User: The target is an Activator of Hsp90 ATPase homologue 1/2-like C-terminal domain-containing protein from Actinomycetes: MPSTRVRRTLRAPRERVFRALTDPEAIATWRVPSGMAGAVHEYDARVGGRFRVSLTYDSPDRTGKSGAHTDTYHGYFAQIVPNERVVEVLEFETDDPTMRGEMTMSITLRNTDGGTALTAEHSGLPPGVDPVDNELGWNEALDRLALLVENP

The starting design is a 67-residue minibinder: QEESFNLETFPNIFEFILEENGGGSLSEQEKKNFRQLFDVMLERFKSPEAQKKIKELRKKYEDILSQ

Predicted structure:
Amino acid sequence: MPSTRVRRTLRAPRERVFRALTDPEAIATWRVPSGMAGAVHEYDARVGGRFRVSLTYDSPDRTGKSGAHTDTYHGYFAQIVPNERVVEVLEFETDDPTMRGEMTMSITLRNTDGGTALTAEHSGLPPGVDPVDNELGWNEALDRLALLVENP
Amino acid sequence: QEESFNLETFPNIFEFILEENGGGSLSEQEKKNFRQLFDVMLERFKSPEAQKKIKELRKKYEDILSQ
Repeated sequence: MPSTRVRRTLRAPRERVFRALTDPEAIATWRVPSGMAGAVHEYDARVGGRFRVSLTYDSPDRTGKSGAHTDTYHGYFAQIVPNERVVEVLEFETDDPTMRGEMTMSITLRNTDGGTALTAEHSGLPPGVDPVDNELGWNEALDRLALLVENP
Repeated sequence: QEESFNLETFPNIFEFILEENGGGSLSEQEKKNFRQLFDVMLERFKSPEAQKKIKELRKKYEDILSQ
């Protein structure tokens, strides 16, 4: 059922990691693929709360594809378990039929020796999303999350 | 933004979480979250058709959510 899964061990307590999952300023910093910048329009991190986030390419020549320089998604939080889990239901704002449809994303946090084991799972990826590219993008975002939450 | 929540896909969310739990049960916090989500959806989608559908979904999952 899940379409992709990415894992990361973070040298930070679950509470710090969870705060970064639920803070719109943190989301705009870490939850972006390489070469893009994030703008958070709405991020109401409570059960049933809405979110809307735009990802904008850093370079104008990255727009060789037809369409906008910006990828926007929106959705709502289906589950929020403090320090343990965030589940989102989201979709791209798009006219491309291969990118339409709701997908589900779950981030689960578990305590480990010296930190937090994070698992990100996606289900229902649109046909136009290559699962390998999705995993690579999430690994790049998780690199930024690690920088944000890990104290030297 | 009102159509971002698809009532027809709500059962998929429920089944996704159950599968993540290894086919087991929901935790007490997860049950509370689903009850809260139903309340939010009833507040957000006011049409009689949406109200009826949301209440039918809540009833369908009532046994699991009350365990």

Where does it sit?

Expert: Its first two helices lie across the target's strands and neighbouring loops. The site includes nonpolar side chains such as Ala78, Val81, Val87 and Val89, the aromatic Tyr76, the polar Gln79, and the charged Arg50, Arg85 and Glu102. All structures and binding effects here are computed, and only experiments could confirm them.

User: The first round is R44Q. Arg44, in binder helix 2, hydrogen-bonds to the backbone of target Gly48 and lies against target Arg50. What happens?

Expert: Predicted affinity is far lower, and the binder cannot be placed reliably. Arginine's reach to that backbone may matter more than the repulsion between neighbouring positive charges.

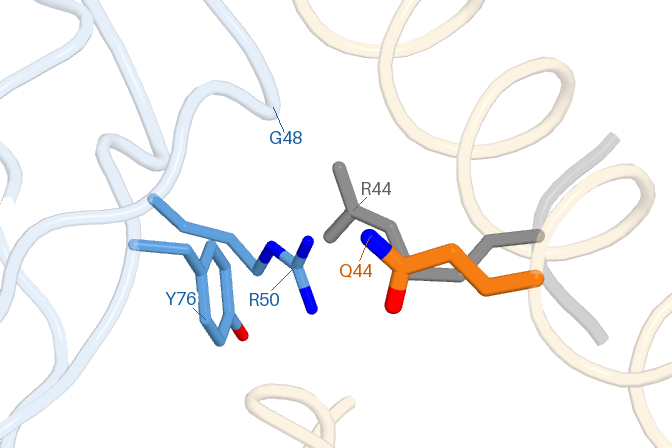
R44Q near target Gly48, Arg50 and Tyr76, with the old side chain gray, the new one orange and target residues blue. Here and below, any dashes link polar atoms that lie close in one sampled model; the description keeps to bonds found in a majority of the models.

User: What about R44V at that same position, with Q1L? The binder's Gln1 only grazes target His74.

Expert: This ranks far worse than the start, with no dependable binding arrangement. Losing Arg44 is again a likely cause, though Q1L could contribute.

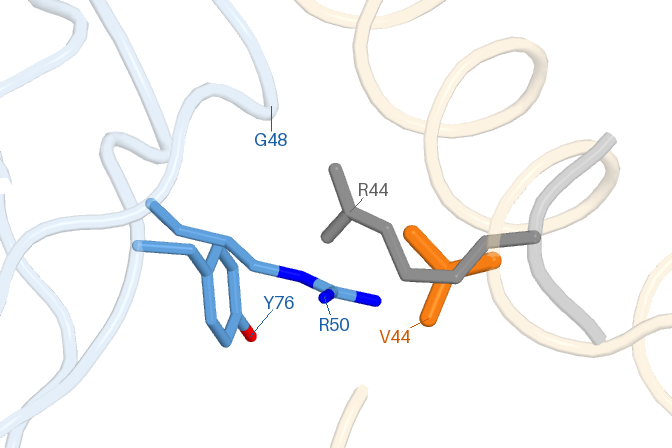
R44V laid onto the earlier pose, near target Gly48, Arg50 and Tyr76.

User: Next is N33Y. In helix 2, Asn33 touches target Val47 and Gln79 and hydrogen-bonds to the backbone of target Ile80.

Expert: Computed binding goes down sharply, so the start remains the current lead. No clear placement emerges. A bulky ring probably cannot fit where the small amide meets the target backbone.

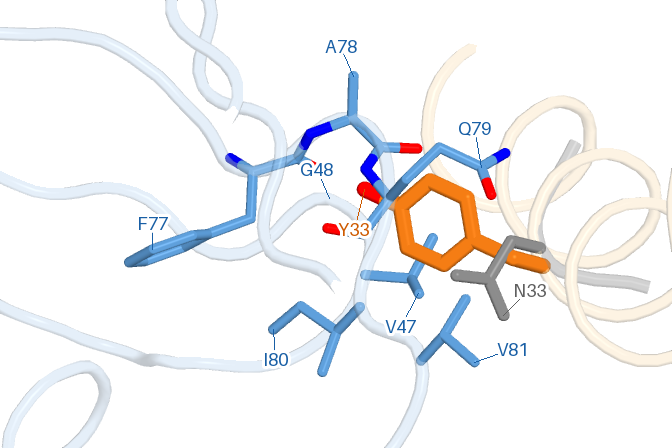
N33Y laid onto the earlier pose, near target Val47, Gln79 and Ile80.

User: And E2L? Glu2, in the binder's opening loop, has no lasting target contact.

Expert: Predicted affinity is higher, and this becomes the current lead. Leu2 rests against target Arg50, plausibly using the nonpolar stretch of that side chain. Elsewhere, binder Thr9 and Ile17 gain packing with target Glu102 and Val87 respectively, while binder Leu37 loses target Val47.

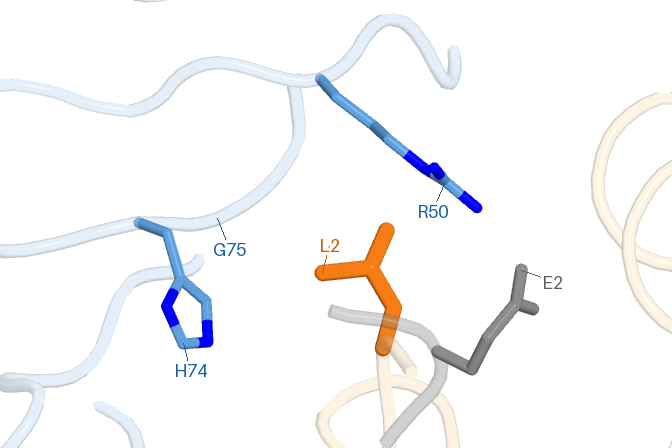
E2L beside target Arg50 and His74.

User: How do T9S, I17V and M41F fare together? In helix 1, Thr9 touches and hydrogen-bonds to target Glu102, and Ile17 meets target Gln79 and Val87. In helix 2, Met41 contacts target Tyr76.

Expert: The design ranks better, and all three replacements carry forward. Ser9 keeps the hydrogen bond, Val17 keeps target Val87, and Phe41 meets target Tyr76. Pairing aromatic rings may help, but no single replacement can take the credit.

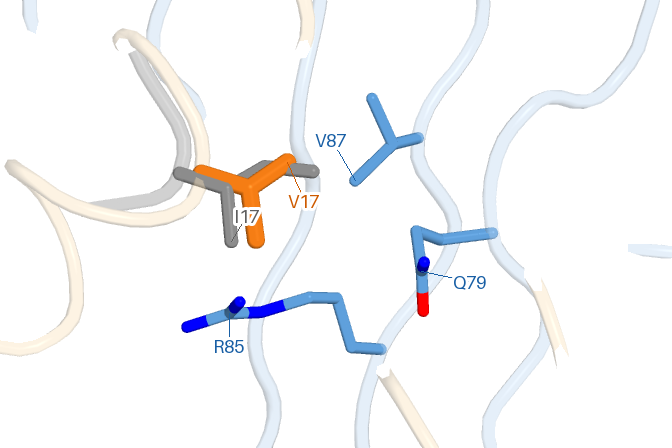
I17V near target Gln79, Arg85 and Val87.

User: What of I13V with F41E? Ile13 in helix 1 sits against target Val89, and Phe41 against target Tyr76.

Expert: It is expected to be a much weaker binder than the current lead, and its position is uncertain. A carboxylate seems a poor substitute for a ring beside target Tyr76, though trimming Ile13 may also matter.

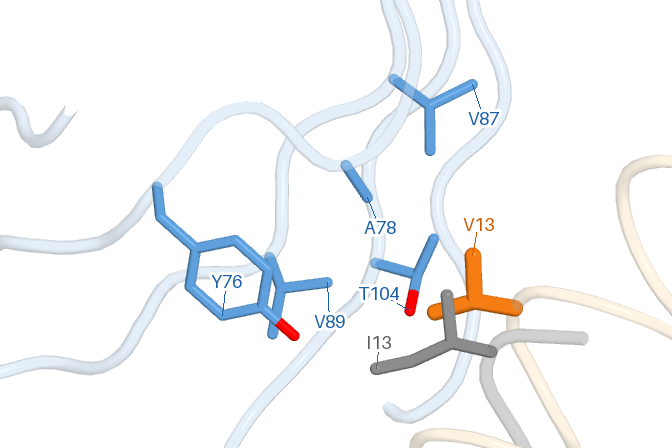
I13V near target Ala78, Val87 and Val89.

User: Now F16M and Q29I. Phe16 in helix 1 covers target Thr104, Ser106, Glu121 and Ser123, and Gln29 in helix 2 touches target Val81.

Expert: Computed binding goes up, and both join the current lead. Met16 keeps those partners and adds target His122, Ile29 stays on target Val81, and binder Val17 loses target Val87. Flexible methionine may follow the strands more closely, or isoleucine may better suit a nonpolar partner.

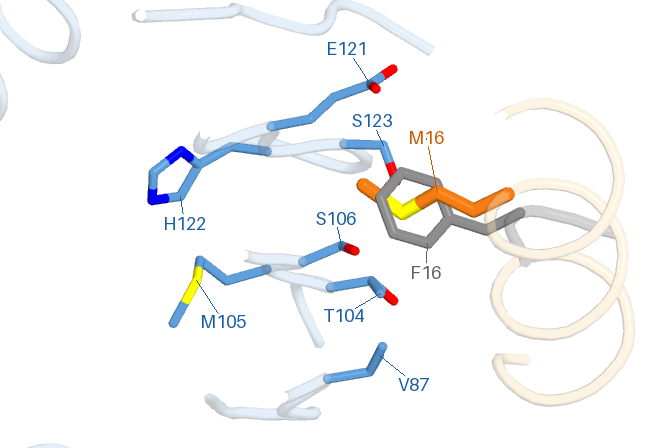
F16M over target Thr104, Ser106, Glu121, His122 and Ser123.

User: What about E20D with L37I? Glu20 in helix 1 forms a salt bridge with target Arg85 and a hydrogen bond with target Ser106, close to target Glu121. Leu37 in helix 2 touches target Val47, Tyr76 and Ala78.

Expert: The pair ranks far worse and is dropped. Both new residues keep the same partners, so the contacts don't explain it. A shorter acid or an earlier side-chain branch might strain the fit.

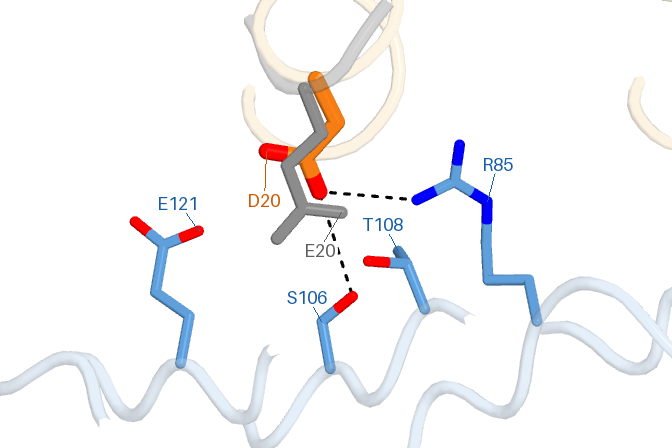
E20D near target Arg85, Ser106 and Glu121.

User: Next come E3G, I13A and I64S. Ile13 contacts target Ala78 and Val89. Glu3 in the opening loop and Ile64 in helix 3 have no regular target partner.

Expert: This is expected to be a stronger binder and becomes the current lead. Gly3 brushes target His74 and Glu91, Ala13 skims target Ala78, Val87, Val89 and Thr104, and Ser64 stays unengaged. Binder Leu2, Ser9 and Phe34 gain target Glu93, Val89 and Ala78 respectively. Alanine may let helix 1 settle closer, but its effect is not isolated.

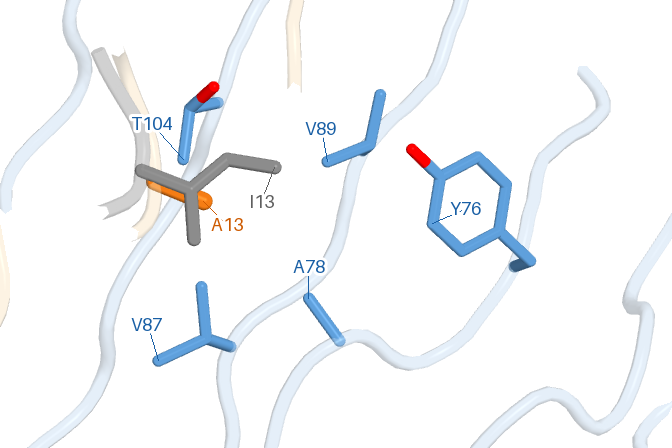
I13A facing target Ala78, Val87, Val89 and Thr104.

User: And N6L with E30W? The binder's loop residue Asn6 touches target Glu102. Glu30 in helix 2 lies against target Gln79, shares a backbone hydrogen bond with it, and forms a salt bridge with target Arg85.

Expert: Predicted affinity is much lower, and no trustworthy pose results. Trading a salt bridge for a bulky ring is a plausible cause, although N6L may share the blame.

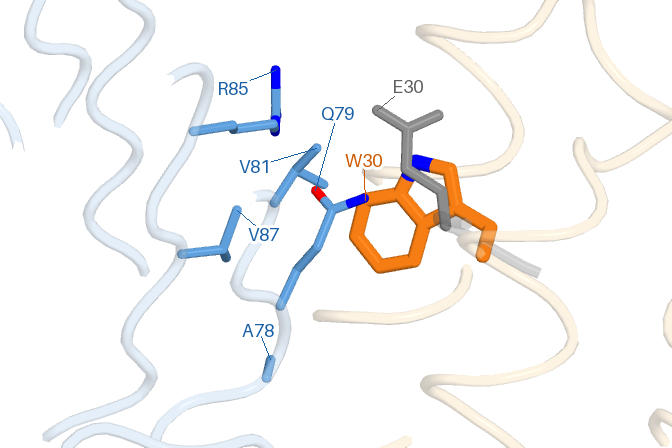
E30W near target Gln79, Val81 and Arg85.

User: Suppose that glutamate changes by E30K, alongside N21D and I29V. Asn21 in helix 1 hydrogen-bonds to target Arg85, and Ile29 touches target Val81.

Expert: Computed binding goes down steeply. Asp21 loses its target contact, while Val29 retains its own. Lys30 keeps target Gln79 and reaches Val81, but brings positive charge near Arg85. That repulsion and the lost bond may outweigh new hydrogen bonds from binder Asn12 to target Thr104 and Ser123.

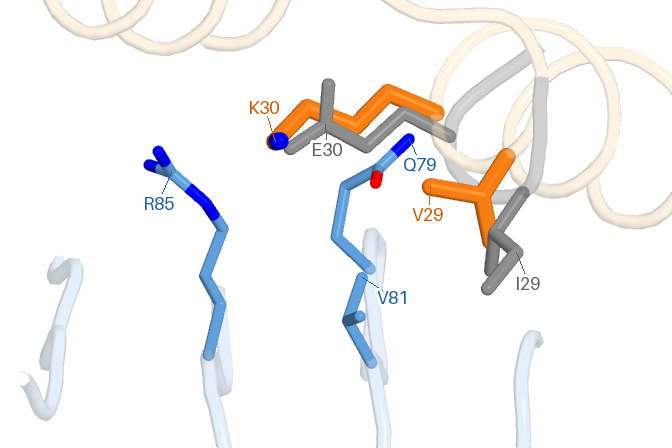
E30K and I29V beside target Gln79, Val81 and Arg85.

User: What does E30D alone do, given Glu30's ties to target Gln79 and Arg85?

Expert: It ranks far worse than the current lead. Asp30 keeps those ties, but binder Asn21 and Asn33 lose their hydrogen bonds to target Arg85 and Gln79 respectively, and binder Phe34 leaves target Ala78. Length seems to matter as well as charge: the shorter acid may hold its partners at its neighbours' expense.

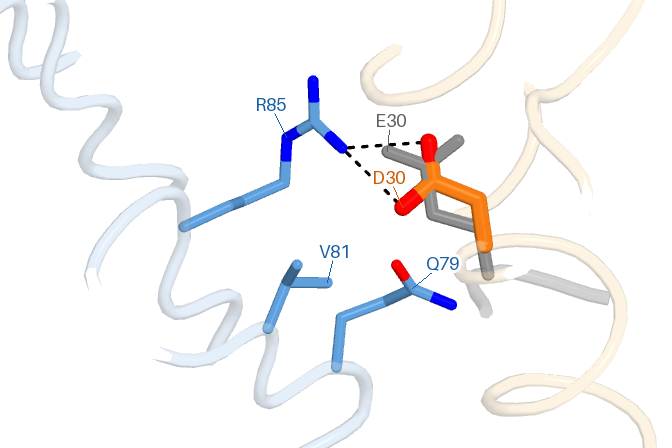
E30D beside target Gln79, Val81 and Arg85.

User: How about F34W, L37I and F41D along helix 2? Phe34 touches target Ala78 and Gln79, Leu37 target Tyr76 and Ala78, and Phe41 target Tyr76.

Expert: The variant is expected to be a far weaker binder, and it has no settled placement. Added bulk, altered branching and a new charge could each disturb this largely nonpolar patch.

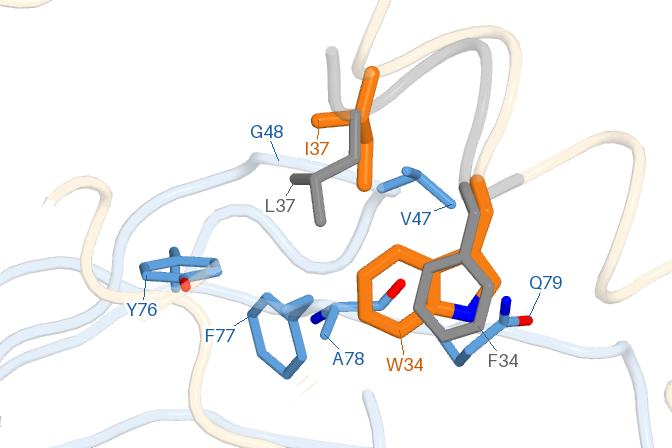
L37I and F34W laid onto the earlier pose, near target Tyr76, Ala78 and Gln79.

User: Then A13K with I29M? Ala13 lightly touches target Ala78, Val87, Val89 and Thr104, while Ile29 rests on target Val81.

Expert: Predicted affinity is far lower. The binder shifts, with Lys13 meeting target Glu102 and Met29 still on target Val81. Binder Asn6 loses its contact with Glu102, and binder Ser9 loses its hydrogen bond there and its contact with target Val89. Lysine is probably too long and charged for alanine's spot, though the replacements are not separated.

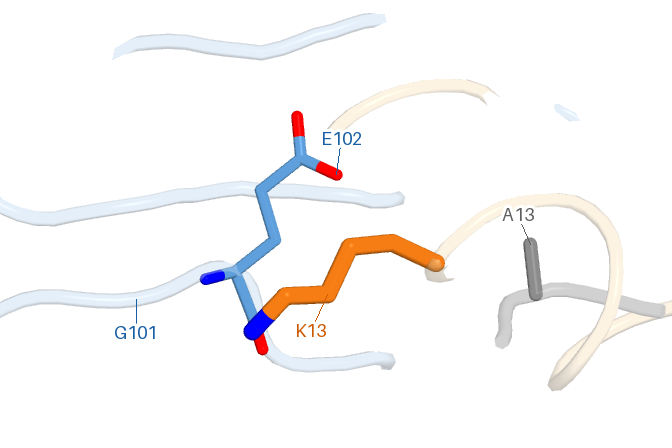
A13K near target Gly101 and Glu102, with the old binder laid onto the new pose.

User: What happens with L37F, where Leu37 contacts target Tyr76 and Ala78?

Expert: Computed binding goes down by a wide margin. Phe37 keeps both and adds target Gly48, but binder Leu2 loses target Glu93 and binder Asn33 loses its hydrogen bond to target Gln79. The larger ring may nudge other parts of the interface apart.

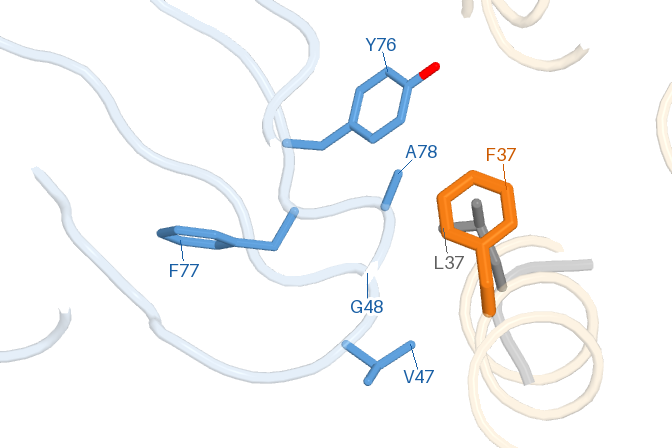
L37F near target Gly48, Tyr76 and Ala78.

User: Consider L2E, G3E and E8K in the opening loop. Leu2 touches target Glu93, Gly3 grazes target His74 and Glu91, and Glu8 has no stable target partner.

Expert: Predicted affinity is about the same, so the current lead stays. Glu2 forms a salt bridge with target Arg50, Glu3 is unengaged, and Lys8 brushes target Glu102. Binder Ser9 gains a hydrogen bond to target Tyr76, while binder Val17 loses target Arg85. Gains and losses may cancel, and leucine at position 2 appears dispensable in this combination.

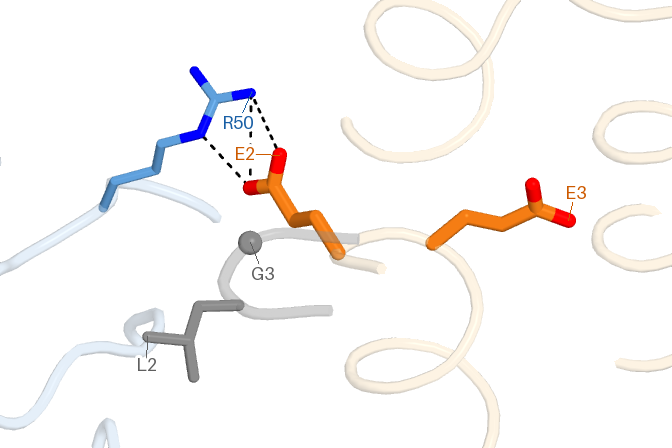
L2E and G3E with target Arg50, the old binder laid onto the new pose.

User: And V17E with N33F? Val17 lies against target Arg85. Asn33 touches target Val47 and hydrogen-bonds to target Gln79 and the Ile80 backbone.

Expert: This ranks far worse, without a convincing pose. As with N33Y, a ring probably disrupts the amide's snug, hydrogen-bonded fit. The part played by Glu17 is unclear.

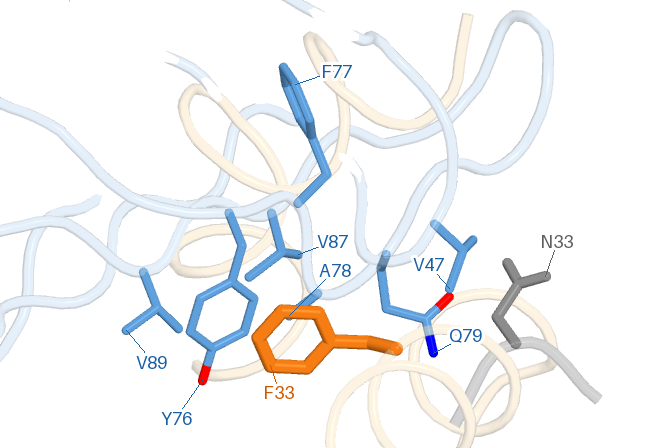
N33F laid onto the earlier pose, near target Val47, Ala78 and Gln79.

User: What if V17W alone replaces the valine next to target Arg85?

Expert: It is expected to be a much weaker binder. Trp17 only skims target Gln79, Arg85 and Val87. Binder Phe5 gains target Tyr76, but binder Asn6, Ser9 and Met16 lose target Glu102, Val89 and Thr104 respectively. The large ring likely props helix 1 away from the strands.

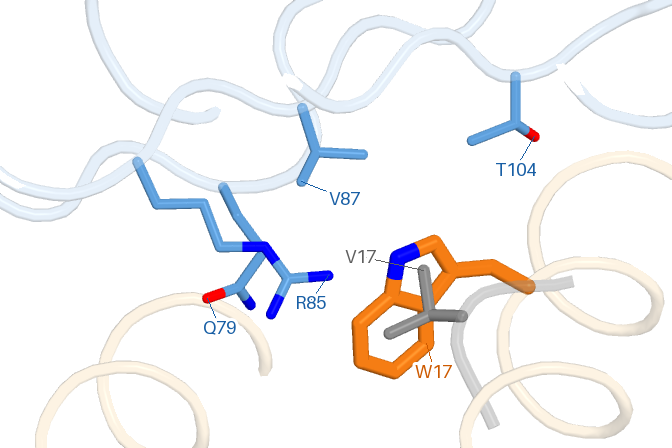
V17W near target Gln79, Arg85 and Val87, with the old binder laid onto the new pose.

User: How do S9V, F34L and Q36M fare? Ser9 touches target Val89 and hydrogen-bonds to target Glu102. Phe34 meets target Ala78 and Gln79, and Gln36 in helix 2 grazes target Val47.

Expert: Computed binding goes down greatly. Val9 touches target Glu102 without the hydrogen bond, Leu34 only brushes target Gln79, and Met36 still grazes target Val47. Binder Leu2 also loses target Glu93, and binder Asn33 its hydrogen bond to Gln79. The missing hydroxyl and missing ring could both contribute.

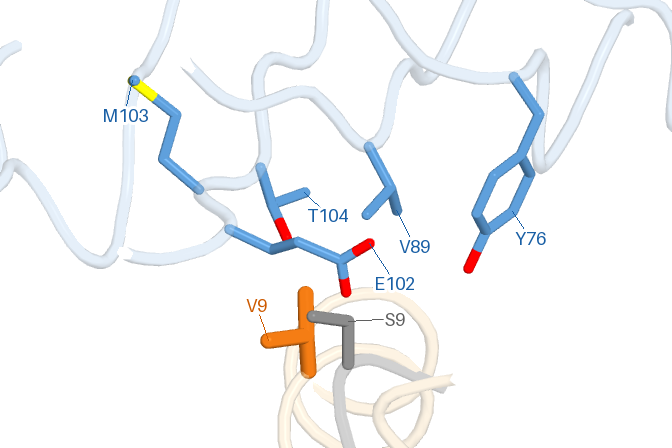
S9V near target Tyr76, Val89 and Glu102.

User: Which design is best overall?

Expert: The current lead from round nine ranks far better than the start and has a confidently predicted interface. It carries E2L, E3G, T9S, I13A, F16M, I17V, Q29I, M41F and I64S: QLGSFNLESFPNAFEMVLEENGGGSLSEIEKKNFRQLFDVFLERFKSPEAQKKIKELRKKYEDSLSQ

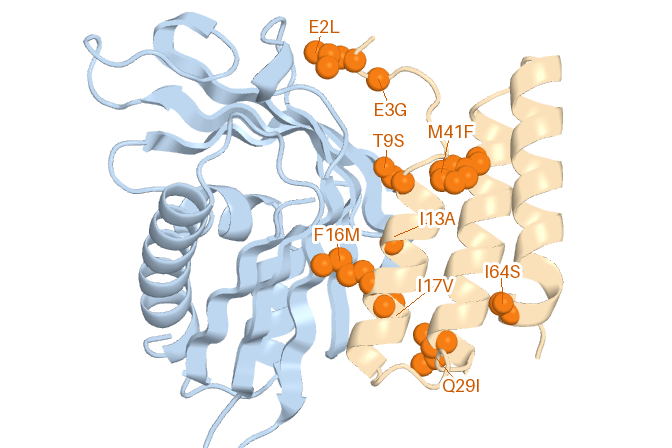
The final complex, with the target pale blue, the binder pale orange and side chains that differ from the start as orange spheres.

User: What does this target want from a binder?

Expert: The predictions favor polar side chains of the proper length. Binder Glu20, Asn21 and Glu30 surround target Arg85, Asn33 bonds to target Gln79 and the Ile80 backbone, Arg44 reaches the backbone of target Gly48, and a hydroxyl at position 9 meets target Glu102.

They also favor nonpolar packing, with binder Phe34, Leu37 and Phe41 over target Tyr76 and Ala78, Met16 along the strands near target His122, and Ile29 on target Val81. Small residues appear to suit binder positions 13 and 17, and the opening loop tolerates some variety. Several of these preferences rest on grouped replacements. The clearest warnings come from single ones: avoid shortening Glu30, swapping Arg44 for glutamine, or putting large rings at 17, 33 or 37. With less certainty, the predictions also disfavor lysine at 13 or 30 and an acid at 41.